# Mutating a minibinder against a transthyretin/hydroxyisourate hydrolase domain

The target is a transthyretin/hydroxyisourate hydrolase domain-containing protein from Alphaproteobacteria.

Target sequence: MAVVSSHTLNGVDGTHAGGIAVSLRNLNTGETLFDTAMDDGGRLVQDIAEDLIDPAAKYELVFGTGAYWQARDITRSGAQIMDEVVVRFAMPNAAARYHIPVILSPNSYSIWWSGE

Starting binder: SLSFDVVVGGITIRAENPKLLEDPDEYSRTIVIFAPGTYELDGETRKATVNFVFDVKTDRLTIFVVVLPPDQ

In silico complex, binder last:
């Protein structure tokens, strides 16, 4: 059993960024492993059966951040061009925990993983 | 209130009132702390935010600074 988890944080006001659409896709097969939303606390926890994970495949975790920013009245330096935040990564251990949080701003973001 | 300075690229950001946003648990290995701040540019006070990401597994600290534009 792998776990893909995340925490979406608003880097402008220091709140938990809830309700953001989030999906995980296997790029080799085109399969969507989940398509859901961050909870009210900006958290995601998804258990994935080991046999659904190909250690040699590439995956994309996609956050639909454009709608989140569009609903907010904040100072911007120009047009909102970031509609999504996407991380392409591998899951070489199909039984590991992959916690991939993100700190968001309208024009930048920071994503990290601390390792197993 | 707690305040502190962050120096980045020759700019000093005065940050205050840190807020804990994430603590290590079953899934996370990090402490995430947010603090609003200000800095001086061209005689004007500007806003920024400072996000501390402390990775307790590797003892690494990463600081993410978001510089906020003036109101437009």
């Amino acid at each position: 059993m792998a776990v893909v988890s995340s925490h979406t944080l608003n880097g402008v006001d220091g709140t938990h960024a809830g309700g953001i659409a989030v999906s995980l896709r296997n790029l080799n097969t085109g399969e969507t492993l989940f398509d859901t939303a961050m909870d009210d606390g900006g958290r995601l926890v998804q258990d994935i059966a080991e046999d659904l994970i190909d250690p040699a495949a590439k995956y994309e975790l996609v956050f639909g951040t454009g709608a989140y920013w569009q609903a907010r009245d904040i100072t911007r330096s120009g047009a909102q061009i970031m509609d999504e935040v996407v991380v392409r990564f591998a899951m070489p251990n199909a039984a590991a925990r992959y916690h991939i949080p993100v700190i968001l701003s309208p024009n930048s973001y920071s994503i990290w993983w601390s390792g197993e | 209130s707690l305040s502190f300075d962050v120096v980045v690229g020759g700019i000093t950001i005065r940050a205050e009132n840190p807020k804990l946003l994430e603590d290590p648990d079953e899934y996370s290995r990090t402490i995430v702390i947010f603090a609003p701040g200000t800095y001086e540019l061209d005689g004007e006070t500007r806003k920024a935010t400072v996000n501390f990401v402390f990775d307790v597994k590797t003892d690494r600290l990463t600081i993410f600074v978001v510089v906020l534009p003036p109101d437009q």

Every structure and every effect on binding described here is computed, not measured.

## The binder's strands and the target's loop around Gly14

Round 1 mutates the binder's threonine 62 to lysine, at a sixth-strand position with no lasting hold on the target. Predicted binding is unaffected. The lysine finds no steady partner either, and the starting binder remains the parent sequence.

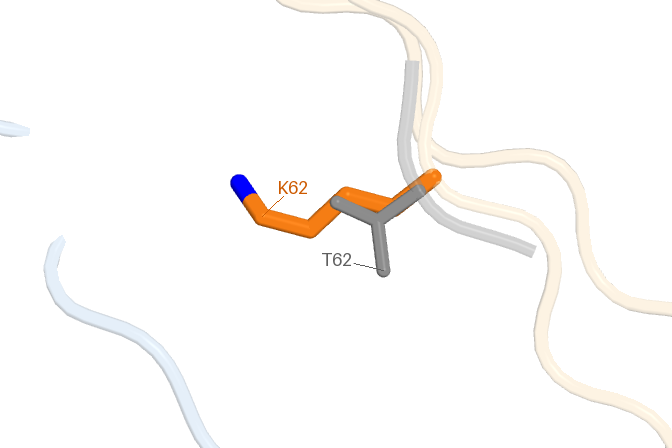
Threonine 62 to lysine, with the old side chain gray and the new one orange; target residues, blue in these close-ups, are too distant to be drawn here. These views use one predicted model apiece and draw its polar contacts as dashes; the text counts only contacts that most of the models share.

Round 2 changes lysine 19 to arginine and asparagine 51 to phenylalanine. The lysine, on the third strand, hydrogen-bonds to the backbone of target Gly14, while the asparagine, on the fifth, rests against target Ile103. The binder's predicted grip tightens, and this becomes the parent sequence. Arg19 bonds to the backbone of both Asp13 and Gly14 on the target, and Phe51 covers the target's Leu9, Gly11 and Ile103. An extra polar anchor and more buried nonpolar surface could each help, but their shares cannot be separated.

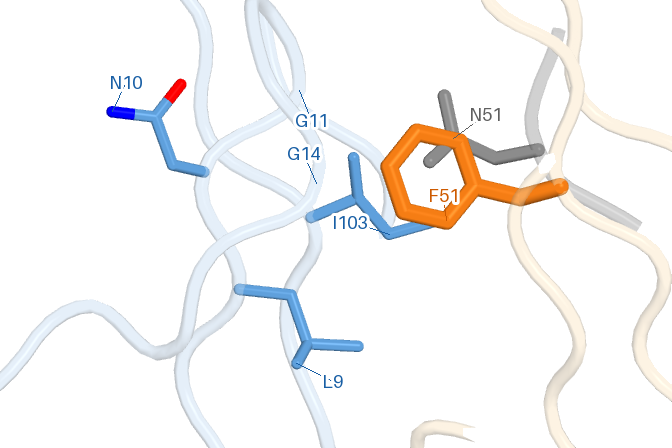
Asparagine 51 to phenylalanine, with target Leu9, Asn10, Gly11, Gly14 and Ile103.

Round 3 takes serine 28 to asparagine and threonine 49 to phenylalanine. The serine lies in a loop against target His99; the fifth-strand threonine hydrogen-bonds to the backbone of target Gly11. Predicted binding drops sharply, and both mutations are discarded. The binder cannot be placed with any certainty, so there are no new contacts to read. Phenylalanine has no hydroxyl to offer Gly11, which may matter, but either change could be responsible.

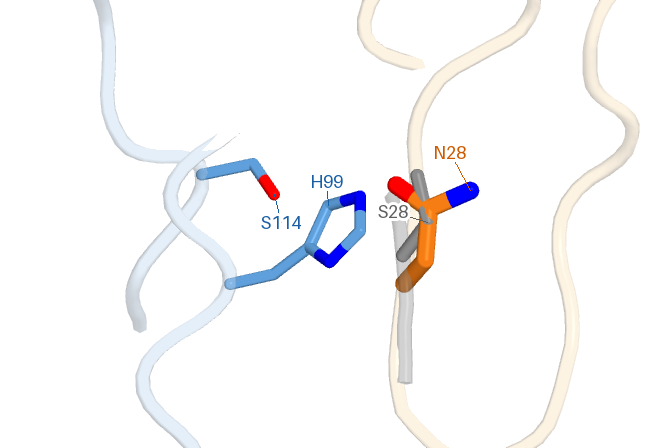
Serine 28 to asparagine, with target His99 and Ser114.

Round 4 changes arginine 19 to tyrosine, replacing the residue bonded to the backbone of target Asp13 and Gly14. The variant is predicted to bind about as strongly as the parent sequence, which stays. Tyr19 keeps both hydrogen bonds and also leans on Gly14. Reaching that backbone apparently matters more than carrying a positive charge.

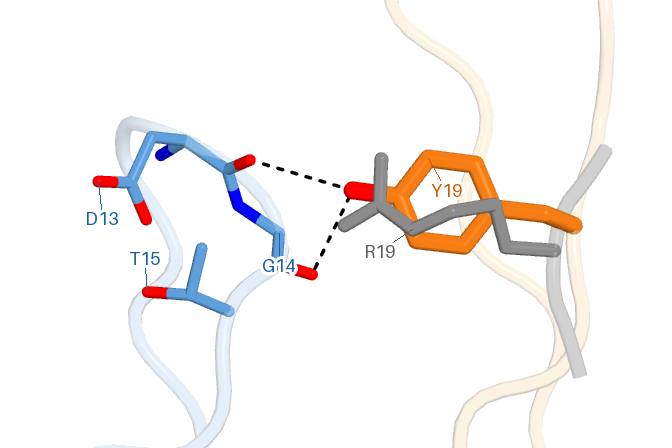
Arginine 19 to tyrosine, with target Asp13, Gly14 and Thr15.

## The target's strands at Val3 and Val45, and its loop at Val12

Round 5 combines tyrosine 27 to phenylalanine with phenylalanine 51 to asparagine. The tyrosine sits in a loop over target Val3 and Val45, and Phe51 spans target Leu9, Gly11 and Ile103. The predicted effect on binding is negative, so neither is kept. Phe27 retains both valines and adds the target's Ser5 and His99, whereas Asn51 touches only Ile103. The shrunken contact at 51 is the likelier cause, though it is not isolated.

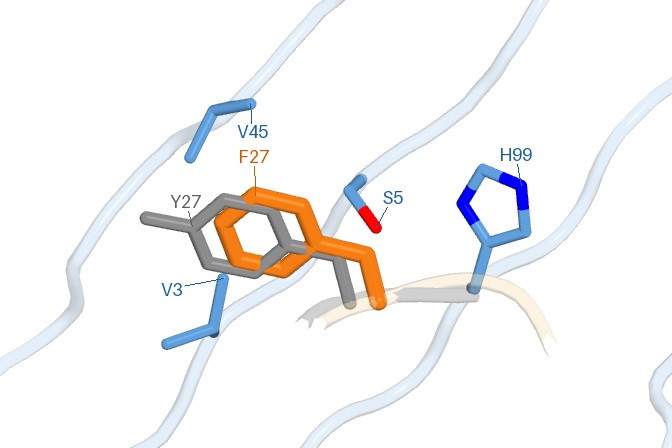
Tyrosine 27 to phenylalanine, with target Val3, Ser5, Val45 and His99.

Round 6 mutates arginine 19 to threonine and threonine 49 to leucine. Between them, the old residues hydrogen-bond to the target backbone at Gly11, Asp13 and Gly14. Predicted binding suffers badly, and the pair is dropped. Thr19 makes no lasting contact, presumably being too short, and Leu49 lies along target Gly11, Val12 and Asp13 without bonding to them. Nonpolar contact seems a poor exchange for those backbone bonds.

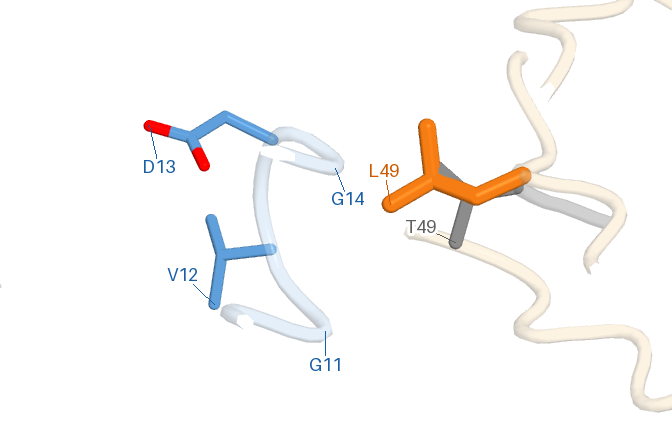
Threonine 49 to leucine, with target Gly11, Val12, Asp13 and Gly14.

Round 7 alters the binder by tyrosine 27 to arginine, removing the ring that covers target Val3 and Val45. Its modelled grip loosens, and the tyrosine stays. Arg27 still touches Val45 but loses Val3 and brings its charge near target Arg43. Poorer coverage and repulsion between like charges probably both contribute.

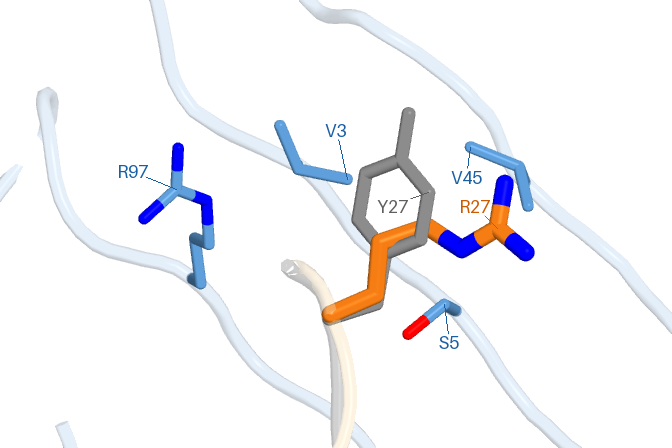
Tyrosine 27 to arginine, with target Val3, Ser5, Val45 and Arg97.

Round 8 changes leucine 68 to arginine, in a binder loop that rests on target Val12. Predicted binding goes down, leaving the parent sequence in place. The arginine keeps the contact and even hydrogen-bonds to the Val12 backbone. That bond may not repay the cost of drawing a charged group out of water beside a nonpolar side chain.

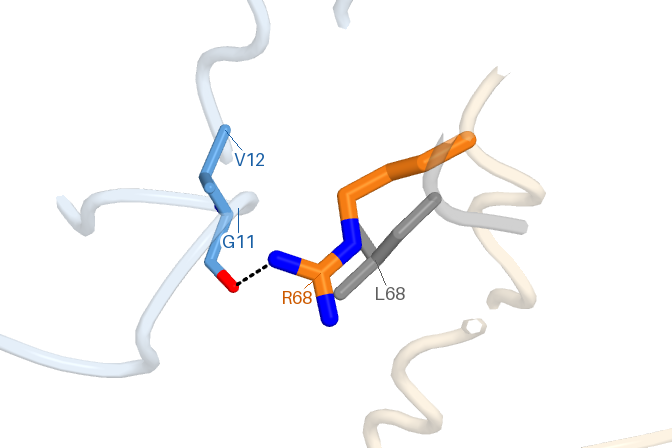
Leucine 68 to arginine, with target Gly11 and Val12.

Round 9 takes phenylalanine 34 to leucine on the fourth strand, where the ring lies against target Asp13 and Gly14. The variant is expected to bind far less strongly than the parent sequence and is set aside. Leu34 reaches only Gly14, and the binder's Arg19 loses its bond to Asp13. Glycine leaves backbone exposed, and a broad, flat ring probably fits that surface while helping to position the arginine's hold.

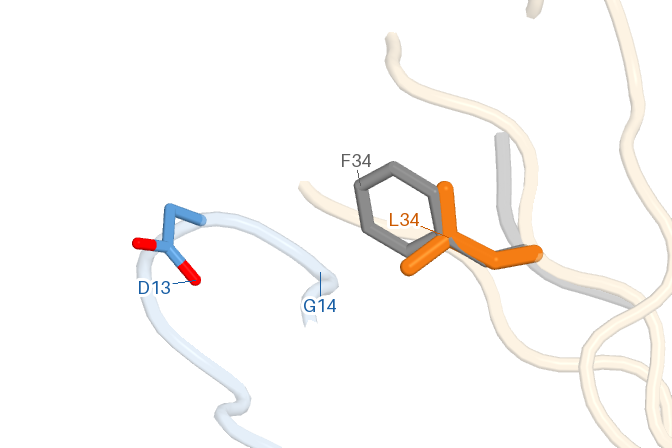
Phenylalanine 34 to leucine, with target Asp13 and Gly14.

## The target's His7, Val12 and the face around Trp112

Round 10 pairs glutamate 22 to leucine with phenylalanine 64 to alanine. The third-strand glutamate hydrogen-bonds to target His7 and His99; the sixth-strand phenylalanine covers target Ile103, Ser110 and Trp112. The computed effect on binding is negative, and neither mutation is retained. Leu22 rests against His7 without the hydrogen bonds, while Ala64 only grazes Ile103 and Ser110. Removing the ring plausibly leaves a gap over a largely nonpolar patch, though the lost bonds may also count.

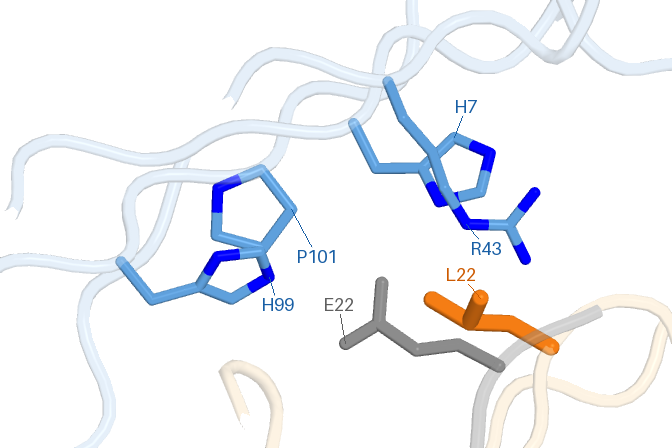
Glutamate 22 to leucine, with target His7, Arg43, His99 and Pro101.

Round 11 mutates leucine 68 to glutamate, again replacing a partner of target Val12. Predicted binding suffers, so the leucine remains. Glu68 leaves the valine and only brushes the target's Ser105 and Pro106. With both charges faring poorly, this spot appears to prefer a nonpolar side chain.

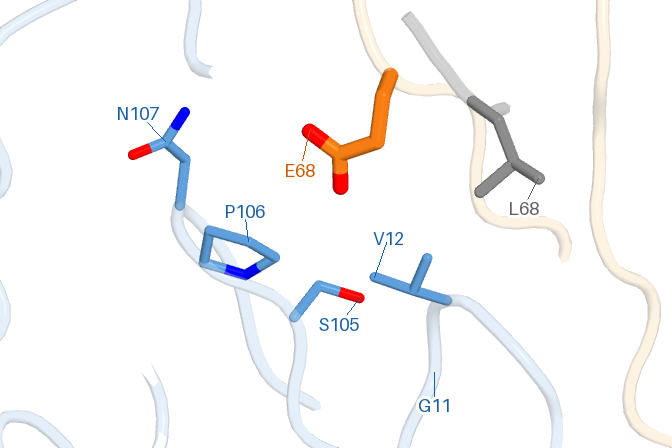
Leucine 68 to glutamate, with target Gly11, Val12, Ser105, Pro106 and Asn107.

Round 12 alters two loop residues, arginine 29 to lysine and leucine 68 to isoleucine, which touch target Ser114 and Val12 respectively. The predicted grip is much as it was, and the parent sequence is unchanged. Lys29 has only a glancing contact with Ser114, while Ile68 stays on Val12. Both mutations preserve the old chemistry, which probably explains the tolerance.

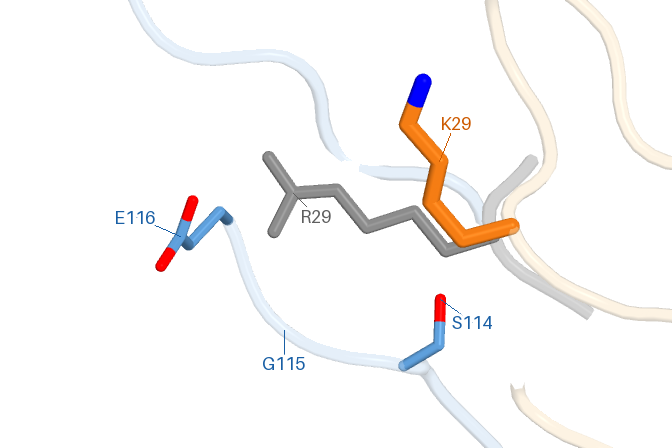
Arginine 29 to lysine, with target Ser114, Gly115 and Glu116.

Round 13 returns to threonine 62 to lysine, now in a binder carrying Arg19 and Phe51; the threonine still has no steady partner. Predicted binding goes up, and Lys62 joins the parent sequence. The lysine just reaches target Trp112, while the binder's Val32 eases off that ring. So light a contact does not explain the gain. Since the same mutation is neutral in round 1, its value may depend on the surrounding sequence.

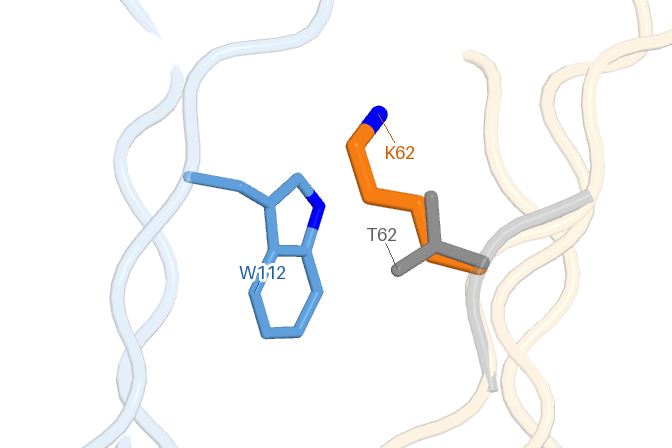
Threonine 62 to lysine, with target Trp112.

## The binder's loops and the strands beside them

Round 14 changes proline 69 to histidine, in the loop that meets target Thr75. The variant is predicted to bind less strongly than the parent sequence and is not kept. His69 turns to target Val12 and hydrogen-bonds to the Gly11 backbone, while the binder's Ser28 and Arg29 lose their bonds to target His99 and Ser114. Proline's rigidity may help seat the binder in a way that one new bond cannot replace.

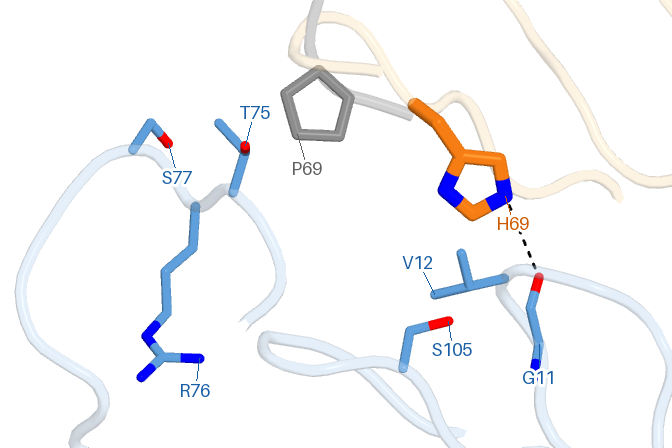
Proline 69 to histidine, with target Gly11, Val12, Thr75, Arg76, Ser77 and Ser105.

Round 15 combines phenylalanine 34 to histidine with aspartate 55 to asparagine. The ring lies on target Asp13 and Gly14, and the fifth-strand aspartate skims target Ser114. The predicted effect is strongly negative, and both are dropped. Asn55 bonds to the Ser114 backbone as the binder's Arg29 loses its own bond there. His34 keeps only Gly14, and the binder's Arg19 again lets go of Asp13. The echo of round 9 points to position 34, where even a smaller, more polar ring seems insufficient, although Asn55 may contribute.

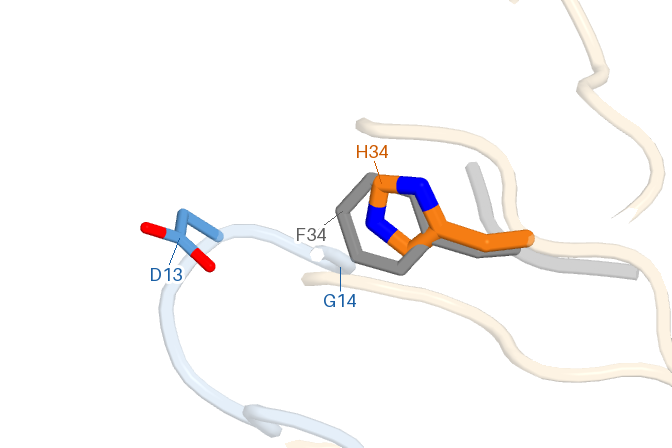
Phenylalanine 34 to histidine, with target Asp13 and Gly14.

Round 16 mutates arginine 60 to lysine, at a sixth-strand site with no regular target contact. Predicted binding is unaffected, and the arginine stays. Lys60 also finds no partner and keeps the same charge; a few contacts rearrange elsewhere without apparent consequence.

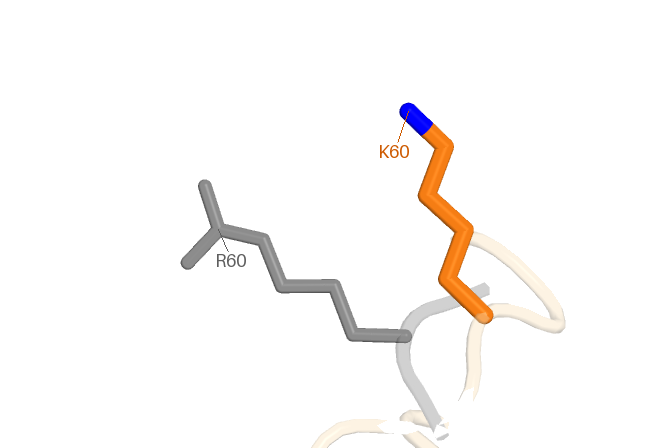
Arginine 60 to lysine, with no target residue near enough to be drawn.

Round 17 alters the binder by arginine 19 to lysine and lysine 62 to tyrosine. The arginine bonds to the backbone of target Asp13 and Gly14, and the lysine grazes target Trp112. The modelled grip loosens, so the parent sequence stands. Lys19 merely brushes Gly14, and Tyr62 makes no more of Trp112 than lysine does. The missing backbone bonds are a plausible cause, but the benefit of Lys62 may be lost as well.

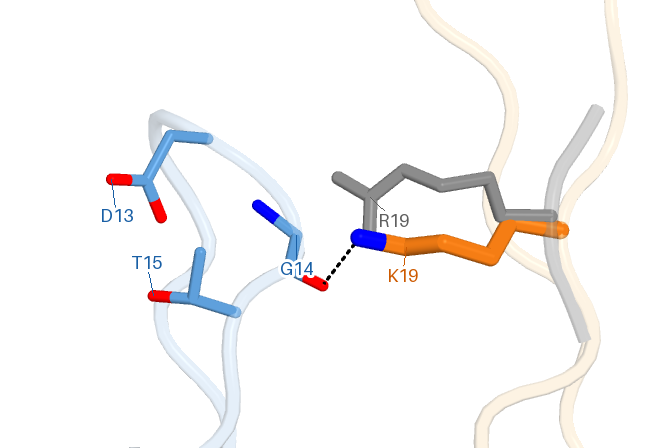
Arginine 19 to lysine, with target Asp13, Gly14 and Thr15.

Round 18 takes tyrosine 27 to arginine and valine 32 to tyrosine. The old tyrosine covers target Val3, Ser5 and Val45, while the fourth-strand valine lightly touches target Leu9 and Trp112. Predicted binding falls steeply, and neither is carried forward. The binder shifts on the target: Arg27 ends up against the like-charged target Arg97, and Tyr32 presses on target His7, Leu9 and Trp112. Arginine is already unfavorable alone, and the added bulk at 32 may push the interface out of register.

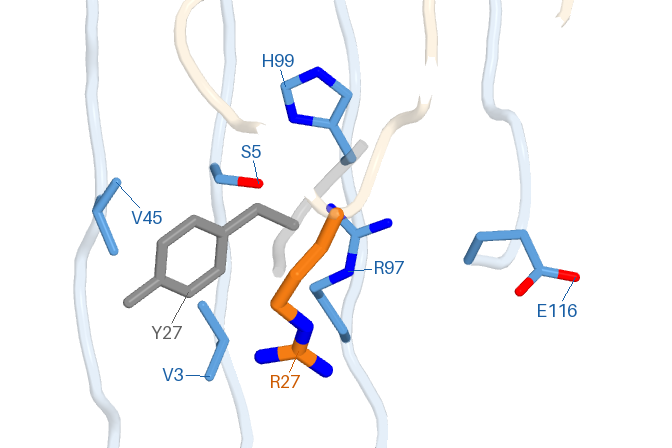
Tyrosine 27 to arginine, with target Val3, Ser5, Val45, Arg97, His99 and Glu116.

Round 19 changes glutamate 22 to methionine and threonine 30 to aspartate. The glutamate hydrogen-bonds to target His7 and His99, and the fourth-strand threonine only skirts target Trp112 and Ser114. The variant is predicted to bind more strongly than the parent sequence, and both mutations are kept. Met22 lies against His7, Asp30 hydrogen-bonds to Trp112 and Ser114, and the binder's Lys62 settles onto Trp112. A carboxylate suits those hydrogen-bond donors, though neither mutation is tested alone. Glu22's bonds are evidently dispensable here, which casts more suspicion on Ala64 in round 10.

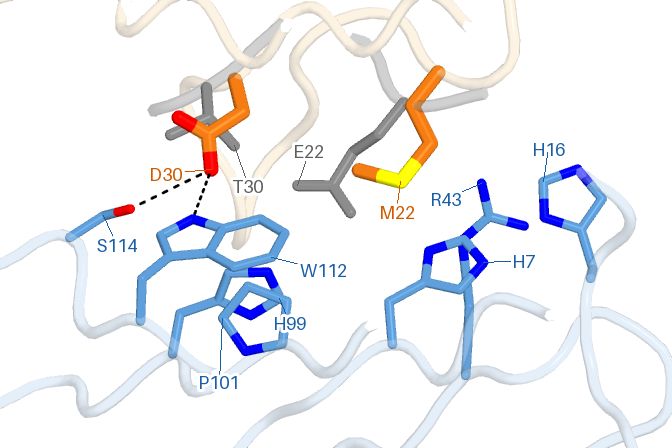
Glutamate 22 to methionine and threonine 30 to aspartate, with target His7, His16, Arg43, His99, Pro101, Trp112 and Ser114.

## What the target wants from a binder

The best design is the one from round 19, carrying Arg19, Met22, Asp30, Phe51 and Lys62. It is predicted to bind far better than the starting binder, with a confidently modelled interface.

Final binder: SLSFDVVVGGITIRAENPRLLMDPDEYSRDIVIFAPGTYELDGETRKATVFFVFDVKTDRLKIFVVVLPPDQ

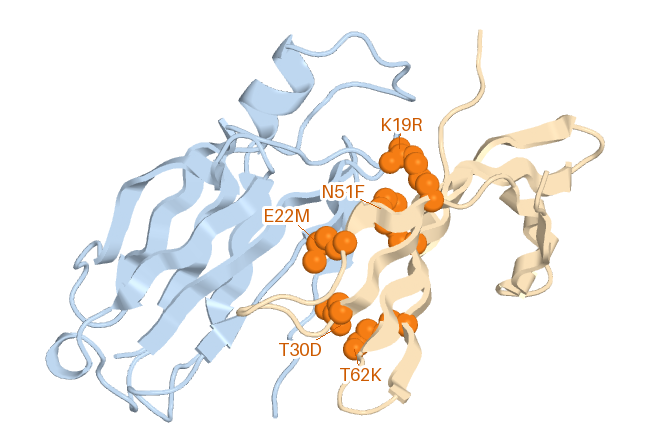
The whole final complex, with the target pale blue, the binder pale orange and the side chains that differ from the start as orange spheres.

Along the target's loop from Gly11 to Gly14, the predictions favor backbone hydrogen bonds backed by aromatic rings. On the binder, that means a long donor at 19, arginine or tyrosine, along with threonine at 49 and phenylalanine at 34, the position with the clearest single-mutation evidence. Phenylalanines at 51 and 64 appear to suit the nonpolar surface around target Ile103.

Toward the edges, they favor tyrosine at binder position 27 over target Val3 and Val45, leucine or isoleucine at 68 against target Val12, and proline at 69 near target Thr75. The binder's Asp30 and Lys62 meet target Trp112, and its Met22 meets target His7, although Asp30 and Met22 are supported only as a pair. Binder Glu26 retains a salt bridge to target Arg97, whose importance is untested.

The predictions disfavor a positive charge at binder position 27, near the target's arginines, either charge at 68, and a smaller side chain at 34. Less certainly, they argue against bulk at 32, shrinking 51 or 64, and giving up the backbone bonds made from 19 and 49.